# Antibody Fv substitutions against ribosomal protein uL23

The binder covered a broad face of bacterial large ribosomal subunit protein uL23. This surface combined an extended stretch of accessible backbone and small side chains, a pair of tryptophans, and a cluster of lysines, with an arginine and glutamates adding further charge.

Target sequence: MAELKGVYEHIRAPLVTEKATKLNAQNKYAFWVEKRSNKIEIKKAIEAVYKVKVTSINIINMKGKSKRLRWGQEGRKSSWKKAFVTLKEGDQIKIT

Starting Fv: VH: QVQLVQSGAEVKKPGASVKVSCKASGYTFTDYYINWVRQATGQGLEWMGWMLPNNGITGYAQKFQGRVTMTRNTSISTAYMELSSLRSEDTAVYYCARLYYDEDDPYAFYLDVWGQGTTVTVSS VL: QSVLTQPPSVSAAPGQKVTISCSGSSSNIGIDEVYWYQQLPGTAPKLLIYSNDERPSGIPDRFSGSKSGTSATLGITGLQTGDEADYYCGTPDFSRGARVVFGGGTKLTVL

This is the structural model for those sequences.
Amino acid sequence: MAELKGVYEHIRAPLVTEKATKLNAQNKYAFWVEKRSNKIEIKKAIEAVYKVKVTSINIINMKGKSKRLRWGQEGRKSSWKKAFVTLKEGDQIKIT
Amino acid sequence: QVQLVQSGAEVKKPGASVKVSCKASGYTFTDYYINWVRQATGQGLEWMGWMLPNNGITGYAQKFQGRVTMTRNTSISTAYMELSSLRSEDTAVYYCARLYYDEDDPYAFYLDVWGQGTTVTVSS
Amino acid sequence: QSVLTQPPSVSAAPGQKVTISCSGSSSNIGIDEVYWYQQLPGTAPKLLIYSNDERPSGIPDRFSGSKSGTSATLGITGLQTGDEADYYCGTPDFSRGARVVFGGGTKLTVL
């Protein structure tokens, strides 16, 4: 319970877009992760949730999309963090 | 111009199955998830699941696991929802809806275009 | 399962203003965007407001949205009899596989 709670504090969602699901054939998986999470925390979280071994994590800090604020001023949606996770050969994640 | 057109009303007996179709036009069918949402008379909206037409991957609400199947035929840009072991509680209007999303903006995640609805009546 | 709470009904006279609330939690509305759907009698829902406060093309500016903390509000000014409908808030729920969850709906009556 406590271990699983801490794990979900790092992973918001698997990314299930067309581009993201195509990476699954290359044993790579994309995730929307919490902005304050680091590679070590994300690795532990994914290994615990999915019972897999992670060999590599690539983190991309994404700027939020531009949006027009009220009165025509420019602004941005919140930033977010994307993680690309490569698994040990033979391991896979079934995202459903 | 983006449009989802659903098949006509169905009357079914308990225990039967129903398969509702949803034909898409005005956009690239394989690029967007199709969601299915139902609404019993006088009730709110109930999400049933989604399907990505490109590869057929689905996600179903736990309530419908084992009874619902969502499929597609990409050559005619048509999505399908099949619900089996029908009960009187399944009497509802069934909607398909396109899920807008942007992989560079995961905050944008909403149903932007809806089909007209298909009434399914389950009665003995 | 996420639960978004809306008042079951609201009413006001033609020309007046009404607001419809949508209450959620820090795990949904607090971190995610809110959408509003209008369902006229006998019709499918239609997207009315997206990304908390933006209007699709064709939606008049007397419809407005806002979000603060774990709550969202739909505002309608200059009420018309044609605004009688059910209104639903919605938001993503990523905790159990990406999906949209809805409020219970609010019936607007224009008296």

All structures and binding effects described here were inferred by computation, not observed in experiments. Binder residues carry a VH or VL prefix, and residues without one belong to the target. Numbering is sequential along each chain and follows no antibody scheme. Each variant was made from, and compared with, the best design so far, called the reference.

## 1. VH Asp105 to Gln

In the starting design, VH Asp105 of CDR-H3 lay against Lys65 and Lys77 and formed a salt bridge with the latter. Its substitution by glutamine was predicted to reduce affinity, and the reference stood.

The variant could not be placed reliably on the target, so its contacts were unknown. Glutamine is polar but uncharged, and the loss of a negative charge beside two lysines was the likely cost.

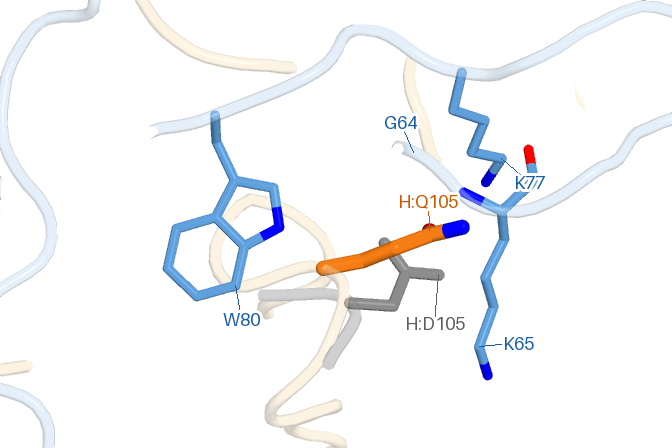
VH Asp105 to Gln, with the old side chain in gray, the new one in orange, and target residues Gly64, Lys65, Lys77 and Trp80 in blue. These views use one predicted model apiece and draw its polar contacts as dashes; only those that persist from model to model count as bonds in the text.

## 2. VL Phe94 to Asp

VL Phe94, in CDR-L3, rested on Ala13 and Trp32. The computed effect of aspartate on binding was detrimental, and phenylalanine was retained.

No trustworthy pose emerged. A short, charged side chain would presumably cover a tryptophan poorly and pay a penalty for shedding water beside it.

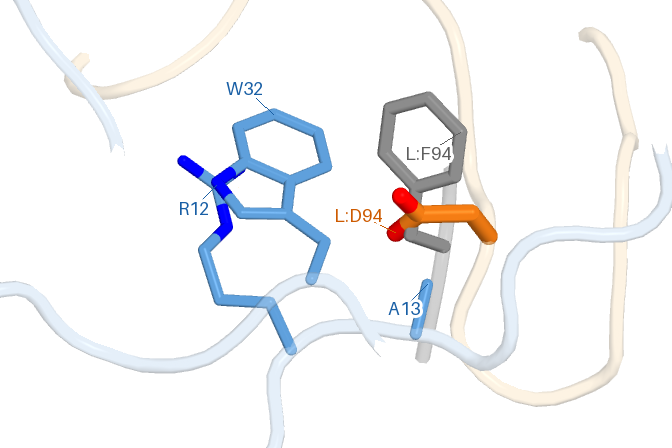
VL Phe94 to Asp near Arg12, Ala13 and Trp32, with the variant laid onto the reference pose.

## 3. VL Ser51 to Phe

VL Ser51, in CDR-L2, was hydrogen-bonded to Lys77. Modelling phenylalanine in its place suggested poorer binding, so the substitution was dropped.

The variant's binding geometry remained uncertain. Phenylalanine cannot replace the hydroxyl's hydrogen bond, and its bulk may have crowded a lysine that also paired with VL Glu33 and VH Asp105.

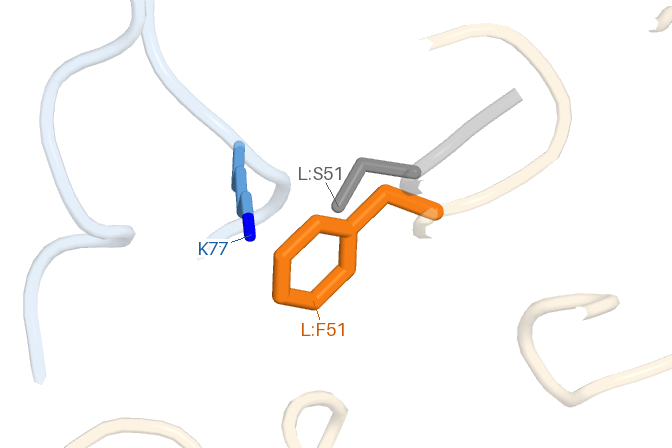
VL Ser51 to Phe beside Lys77.

## 4. VL Ser51 to Asn

The same serine, with its hydrogen bond to Lys77, was next replaced by asparagine, a somewhat larger polar residue. The prediction classed this as affinity-reducing, and serine stayed.

Again there was no dependable pose to inspect. Asparagine can accept a hydrogen bond, so polarity alone seemed insufficient. Both substitutions at this position were consistent with a need for a small side chain.

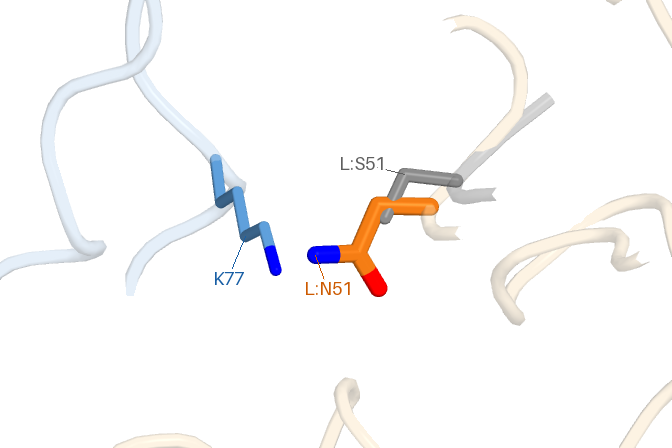
VL Ser51 to Asn beside Lys77.

## 5. VH Asp31 to Phe

VH Asp31, in CDR-H1, held its negative charge close to that of Glu18. The predicted effect of phenylalanine on binding was favorable, and this variant became the reference.

The new ring lay against Glu18. Elsewhere, VH Leu52 met Val16, VH Ile57 met Ile95 and VL Phe94 reached Arg12, while VL Ile31 eased away from that arginine. Relief of charge repulsion and added packing probably both helped, although this variant could not separate them.

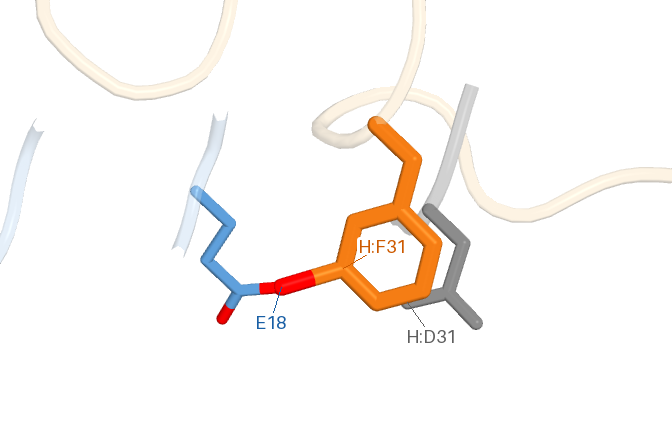
VH Asp31 to Phe next to Glu18.

## 6. VL Ile31 to Arg

VL Ile31, in CDR-L1, now only grazed Arg12. Modelling arginine there suggested better binding, and the substitution was carried forward alongside VH Phe31.

VL Arg31 formed a salt bridge with Glu34, despite lying near the like charge of Arg12. VH Tyr33 and VH Tyr101 gained hydrogen bonds to the backbone of Pro14 and Val16, respectively, and VH Ile57 moved from Ile95 to Ile93. Packing was lost between VH Phe31 and Glu18 and between VH Tyr101 and Thr17. A long, positively charged side chain plausibly suited this polar spot better than isoleucine, but the salt bridge itself was not necessarily responsible.

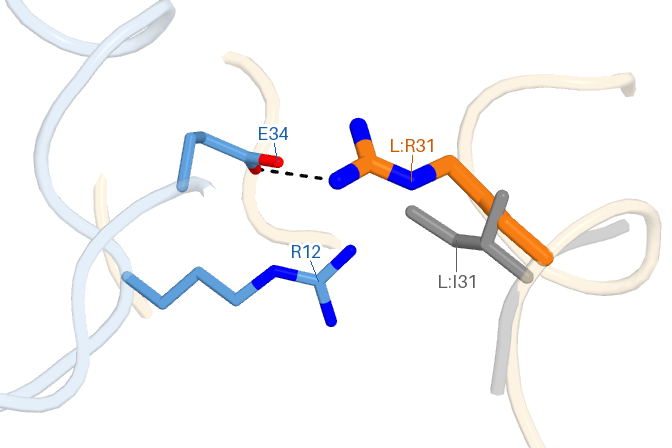
VL Ile31 to Arg with Arg12 and Glu34.

## 7. VH Asn55 to Tyr

VH Asn55, in CDR-H2, made a hydrogen bond to Asn24. Tyrosine was predicted to enhance affinity, and it joined VH Phe31 and VL Arg31 in the reference.

The tyrosine kept a hydrogen bond to Asn24 while settling against Val16, Asn24, Tyr29 and Ile93. VH Phe31 also gained contact with Thr17 and Glu18, and VH Ile57 with Lys94, whereas VH Trp50 left Pro14 and VH Tyr101 left Val16. The likely benefit was that the ring covered a largely hydrophobic patch without sacrificing the polar interaction.

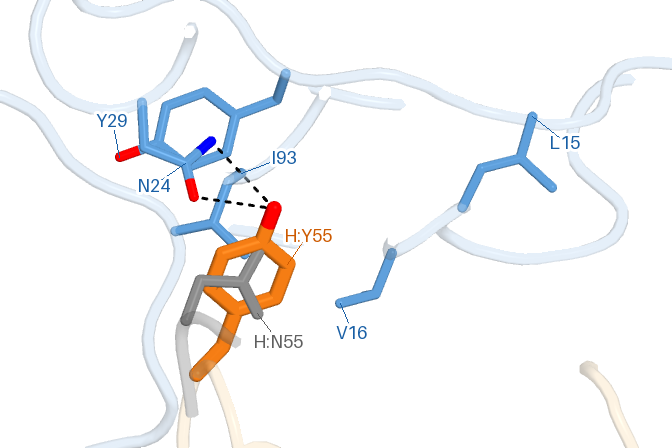
VH Asn55 to Tyr among Leu15, Val16, Asn24, Tyr29 and Ile93.

## 8. VL Arg31 to Lys

VL Arg31 paired with Glu34 and sat near Arg12. The computed effect of lysine on binding was about neutral, so arginine remained.

Lysine stayed close to Arg12 but lacked the salt bridge, and several VH contacts around Leu15, Val16 and Thr17 rearranged. The bridge to Glu34 therefore appeared dispensable. What arginine and lysine share, a flexible chain ending in a positive charge, may have mattered more.

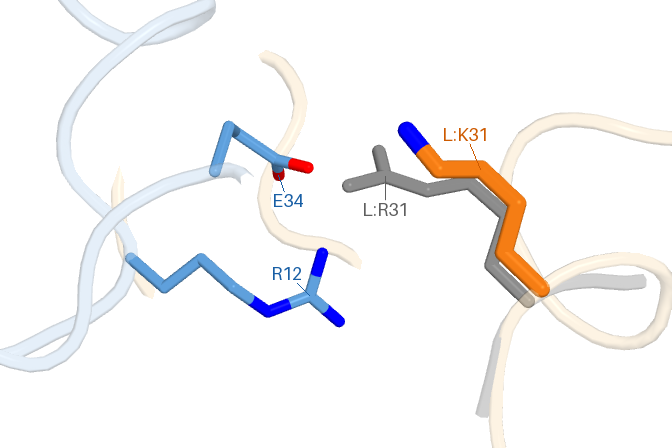
VL Arg31 to Lys with Arg12 and Glu34.

## 9. VH Asn54 to Val

In the reference, VH Asn54 of CDR-H2 leaned on Val16. Modelling valine suggested essentially unchanged binding, and the substitution was not adopted.

VH Val54 touched the same residue. VH Phe31 and VH Tyr101 gained contact with Val16 as VH Tyr55 lost it, and VH Glu103 lost a hydrogen bond to Thr17. The position seemed to need only modest packing, which either side chain could supply.

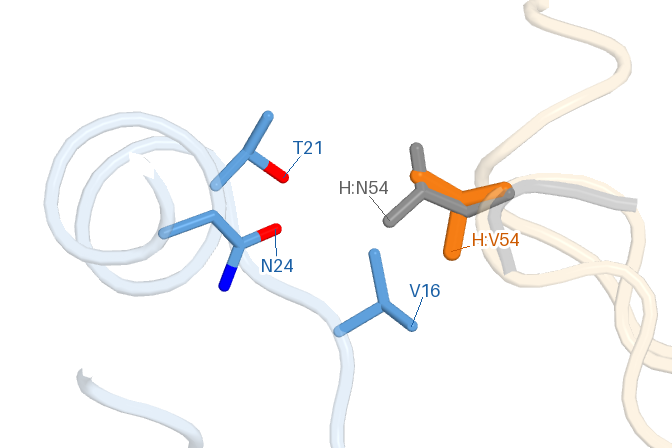
VH Asn54 to Val near Val16, Thr21 and Asn24.

## 10. VL Phe94 to Val

VL Phe94, by now lying against Arg12 and Trp32, was replaced by the smaller but still hydrophobic valine. The prediction marked this as affinity-reducing, and the reference was kept.

Valine reached Arg12 but not Trp32, and new VH contacts with Pro14, Val16 and Tyr50 did not compensate. Together with the aspartate variant, this implied that the position needed a nonpolar side chain large enough to cover the tryptophan.

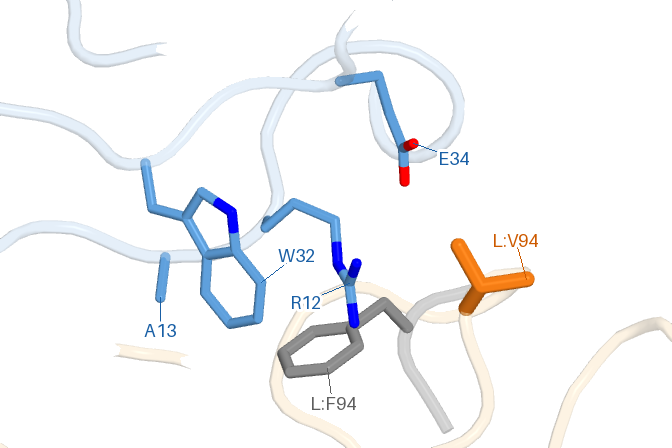
VL Phe94 to Val with Arg12, Ala13, Trp32 and Glu34.

## 11. VL Asp32 to Phe

VL Asp32, in CDR-L1, formed a salt bridge with Arg12. The modelled effect of phenylalanine on binding was detrimental, and aspartate was retained.

The ring found Ala13 and Trp32, but the binder shifted on the target. VH Tyr33 lost its hydrogen bond to the Pro14 backbone, VH Tyr55 left Tyr29, and VH Ile57 left Ile93. The new packing apparently could not repay the lost salt bridge and the disturbance to VH. The same exchange at VH position 31 had removed a repulsion, whereas here it removed an attraction.

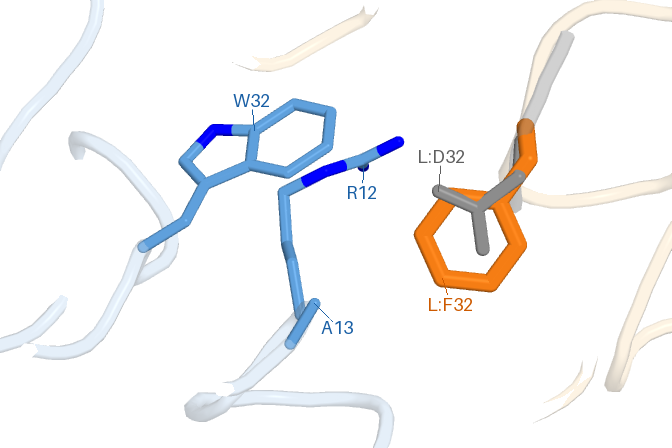
VL Asp32 to Phe near Arg12, Ala13 and Trp32, with the reference binder laid onto the variant's pose.

## 12. VH Asp102 to Glu

VH Asp102, in CDR-H3, made a salt bridge with Lys65. Calculations on the longer glutamate suggested much the same binding, and the reference did not change.

The salt bridge survived. VH Leu52 gained contact with Pro14, and VH Tyr55 and VH Tyr101 gained hydrogen bonds to the target backbone, without evident benefit. The flexible lysine could probably accommodate either length of acid.

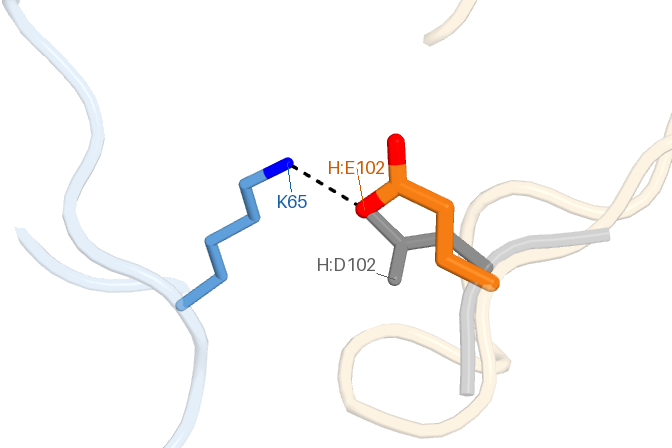
VH Asp102 to Glu beside Lys65.

## 13. VH Tyr55 to Glu

VH Tyr55 contacted Val16, Asn24, Tyr29 and Ile93 and was hydrogen-bonded to Asn24. Glutamate was predicted to reduce affinity sharply and was not carried forward.

It preserved the hydrogen bond but none of the ring's packing, and the neighboring VH Asn54 and VH Ile57 lost contact with Val16 and Lys94, respectively. Asparagine, tyrosine and glutamate all bonded to Asn24, so tyrosine's advantage most likely came from its ring. Placing a charge against the hydrophobic patch may have deepened the loss.

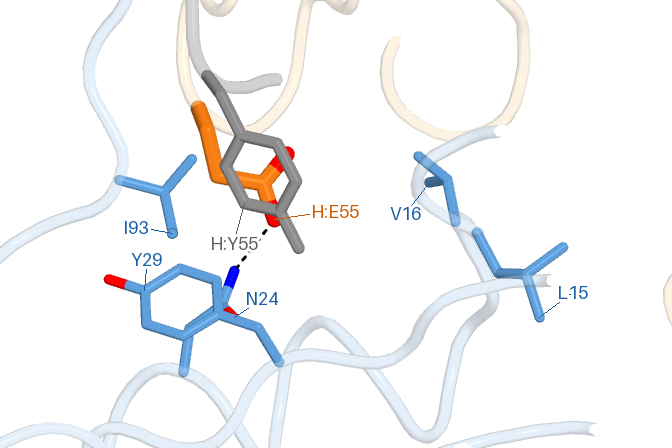
VH Tyr55 to Glu among Leu15, Val16, Asn24, Tyr29 and Ile93.

## 14. VL Glu54 to Gln

VL Glu54, in CDR-L2, made only marginal contact with Lys67. The expected effect of glutamine on binding was roughly neutral, and glutamate stayed.

Glutamine had no persistent target partner, while VH contacts shifted toward Val16 from Leu15 and Thr17. This peripheral charge probably contributed little, since the salt bridge to Lys67 came from VL Asp53.

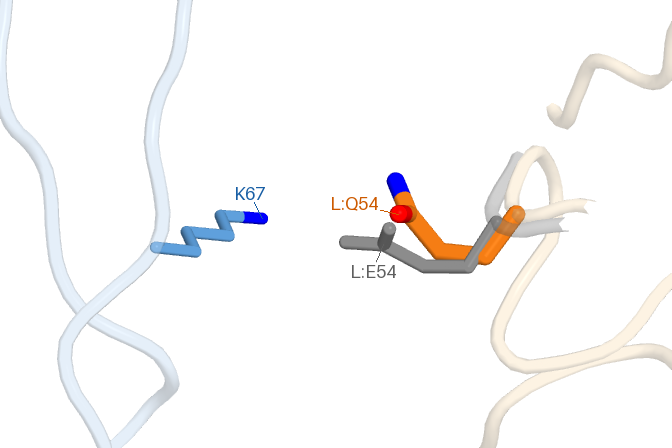
VL Glu54 to Gln near Lys67.

## 15. VH Tyr33 to Ile

VH Tyr33, in CDR-H1, was hydrogen-bonded to the backbone of Pro14. Modelling isoleucine suggested far poorer binding, and tyrosine was retained.

Isoleucine touched Val16, but its side chain could offer no hydrogen bond. VH Phe31 lost contact with Thr17, and both VH Asn54 and VH Tyr55 came away from Val16. The tyrosine's reach and hydroxyl may thus have helped seat both CDR-H1 and CDR-H2.

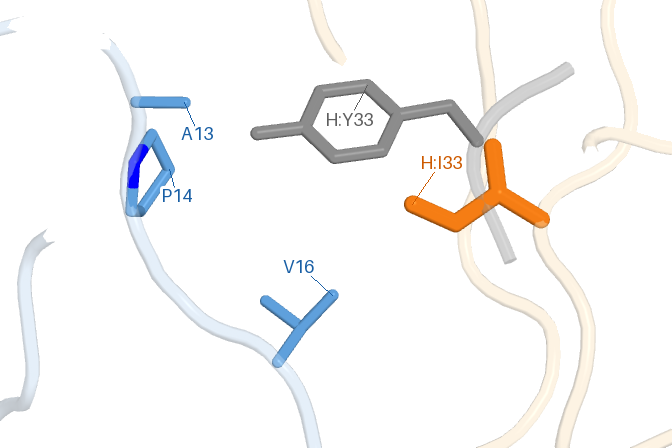
VH Tyr33 to Ile with Ala13, Pro14 and Val16.

## The final design and what the target favors

The best design was variant 7, which combined VH Asp31 to Phe, VL Ile31 to Arg and VH Asn55 to Tyr. It was predicted to bind far better than the start, with moderate confidence in its modelled interface.

Final Fv: VH: QVQLVQSGAEVKKPGASVKVSCKASGYTFTFYYINWVRQATGQGLEWMGWMLPNYGITGYAQKFQGRVTMTRNTSISTAYMELSSLRSEDTAVYYCARLYYDEDDPYAFYLDVWGQGTTVTVSS VL: QSVLTQPPSVSAAPGQKVTISCSGSSSNIGRDEVYWYQQLPGTAPKLLIYSNDERPSGIPDRFSGSKSGTSATLGITGLQTGDEADYYCGTPDFSRGARVVFGGGTKLTVL

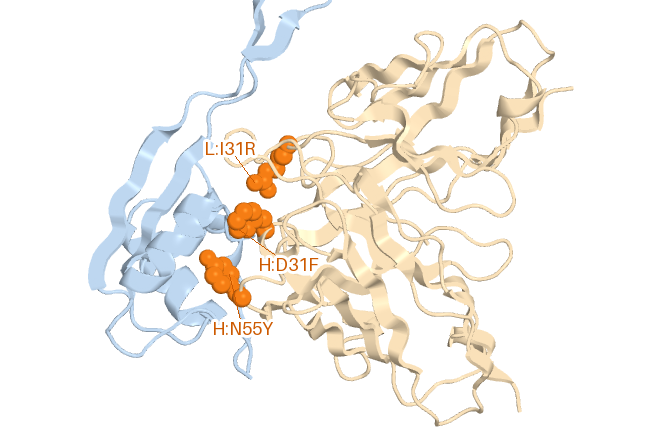
The final complex, with the target in pale blue, the binder in pale orange, and side chains that differ from the start as orange spheres.

The predictions favored aromatic residues at the main anchors. VH Tyr33 bonded to the target backbone and VH Tyr55 covered the patch around Val16, Tyr29 and Ile93, and replacing either brought the largest computed losses. Phenylalanine was preferred at VL position 94, against Trp32, and at VH position 31, beside Glu18. VH Pro106 and VH Tyr107 also covered Trp32 and Trp80 but were never varied.

Around the basic residues, the predictions favored acids at VH position 105 and VL position 32, and a small serine at VL position 51. Either acid served at VH position 102, and either arginine or lysine at VL position 31. Position 54 of each chain tolerated the one substitution tried. The predictions argued against acids beside Glu18 or on the hydrophobic patches, smaller replacements for the aromatic anchors, added bulk at VL Ser51, and removal of the salt bridges to Arg12 and Lys77.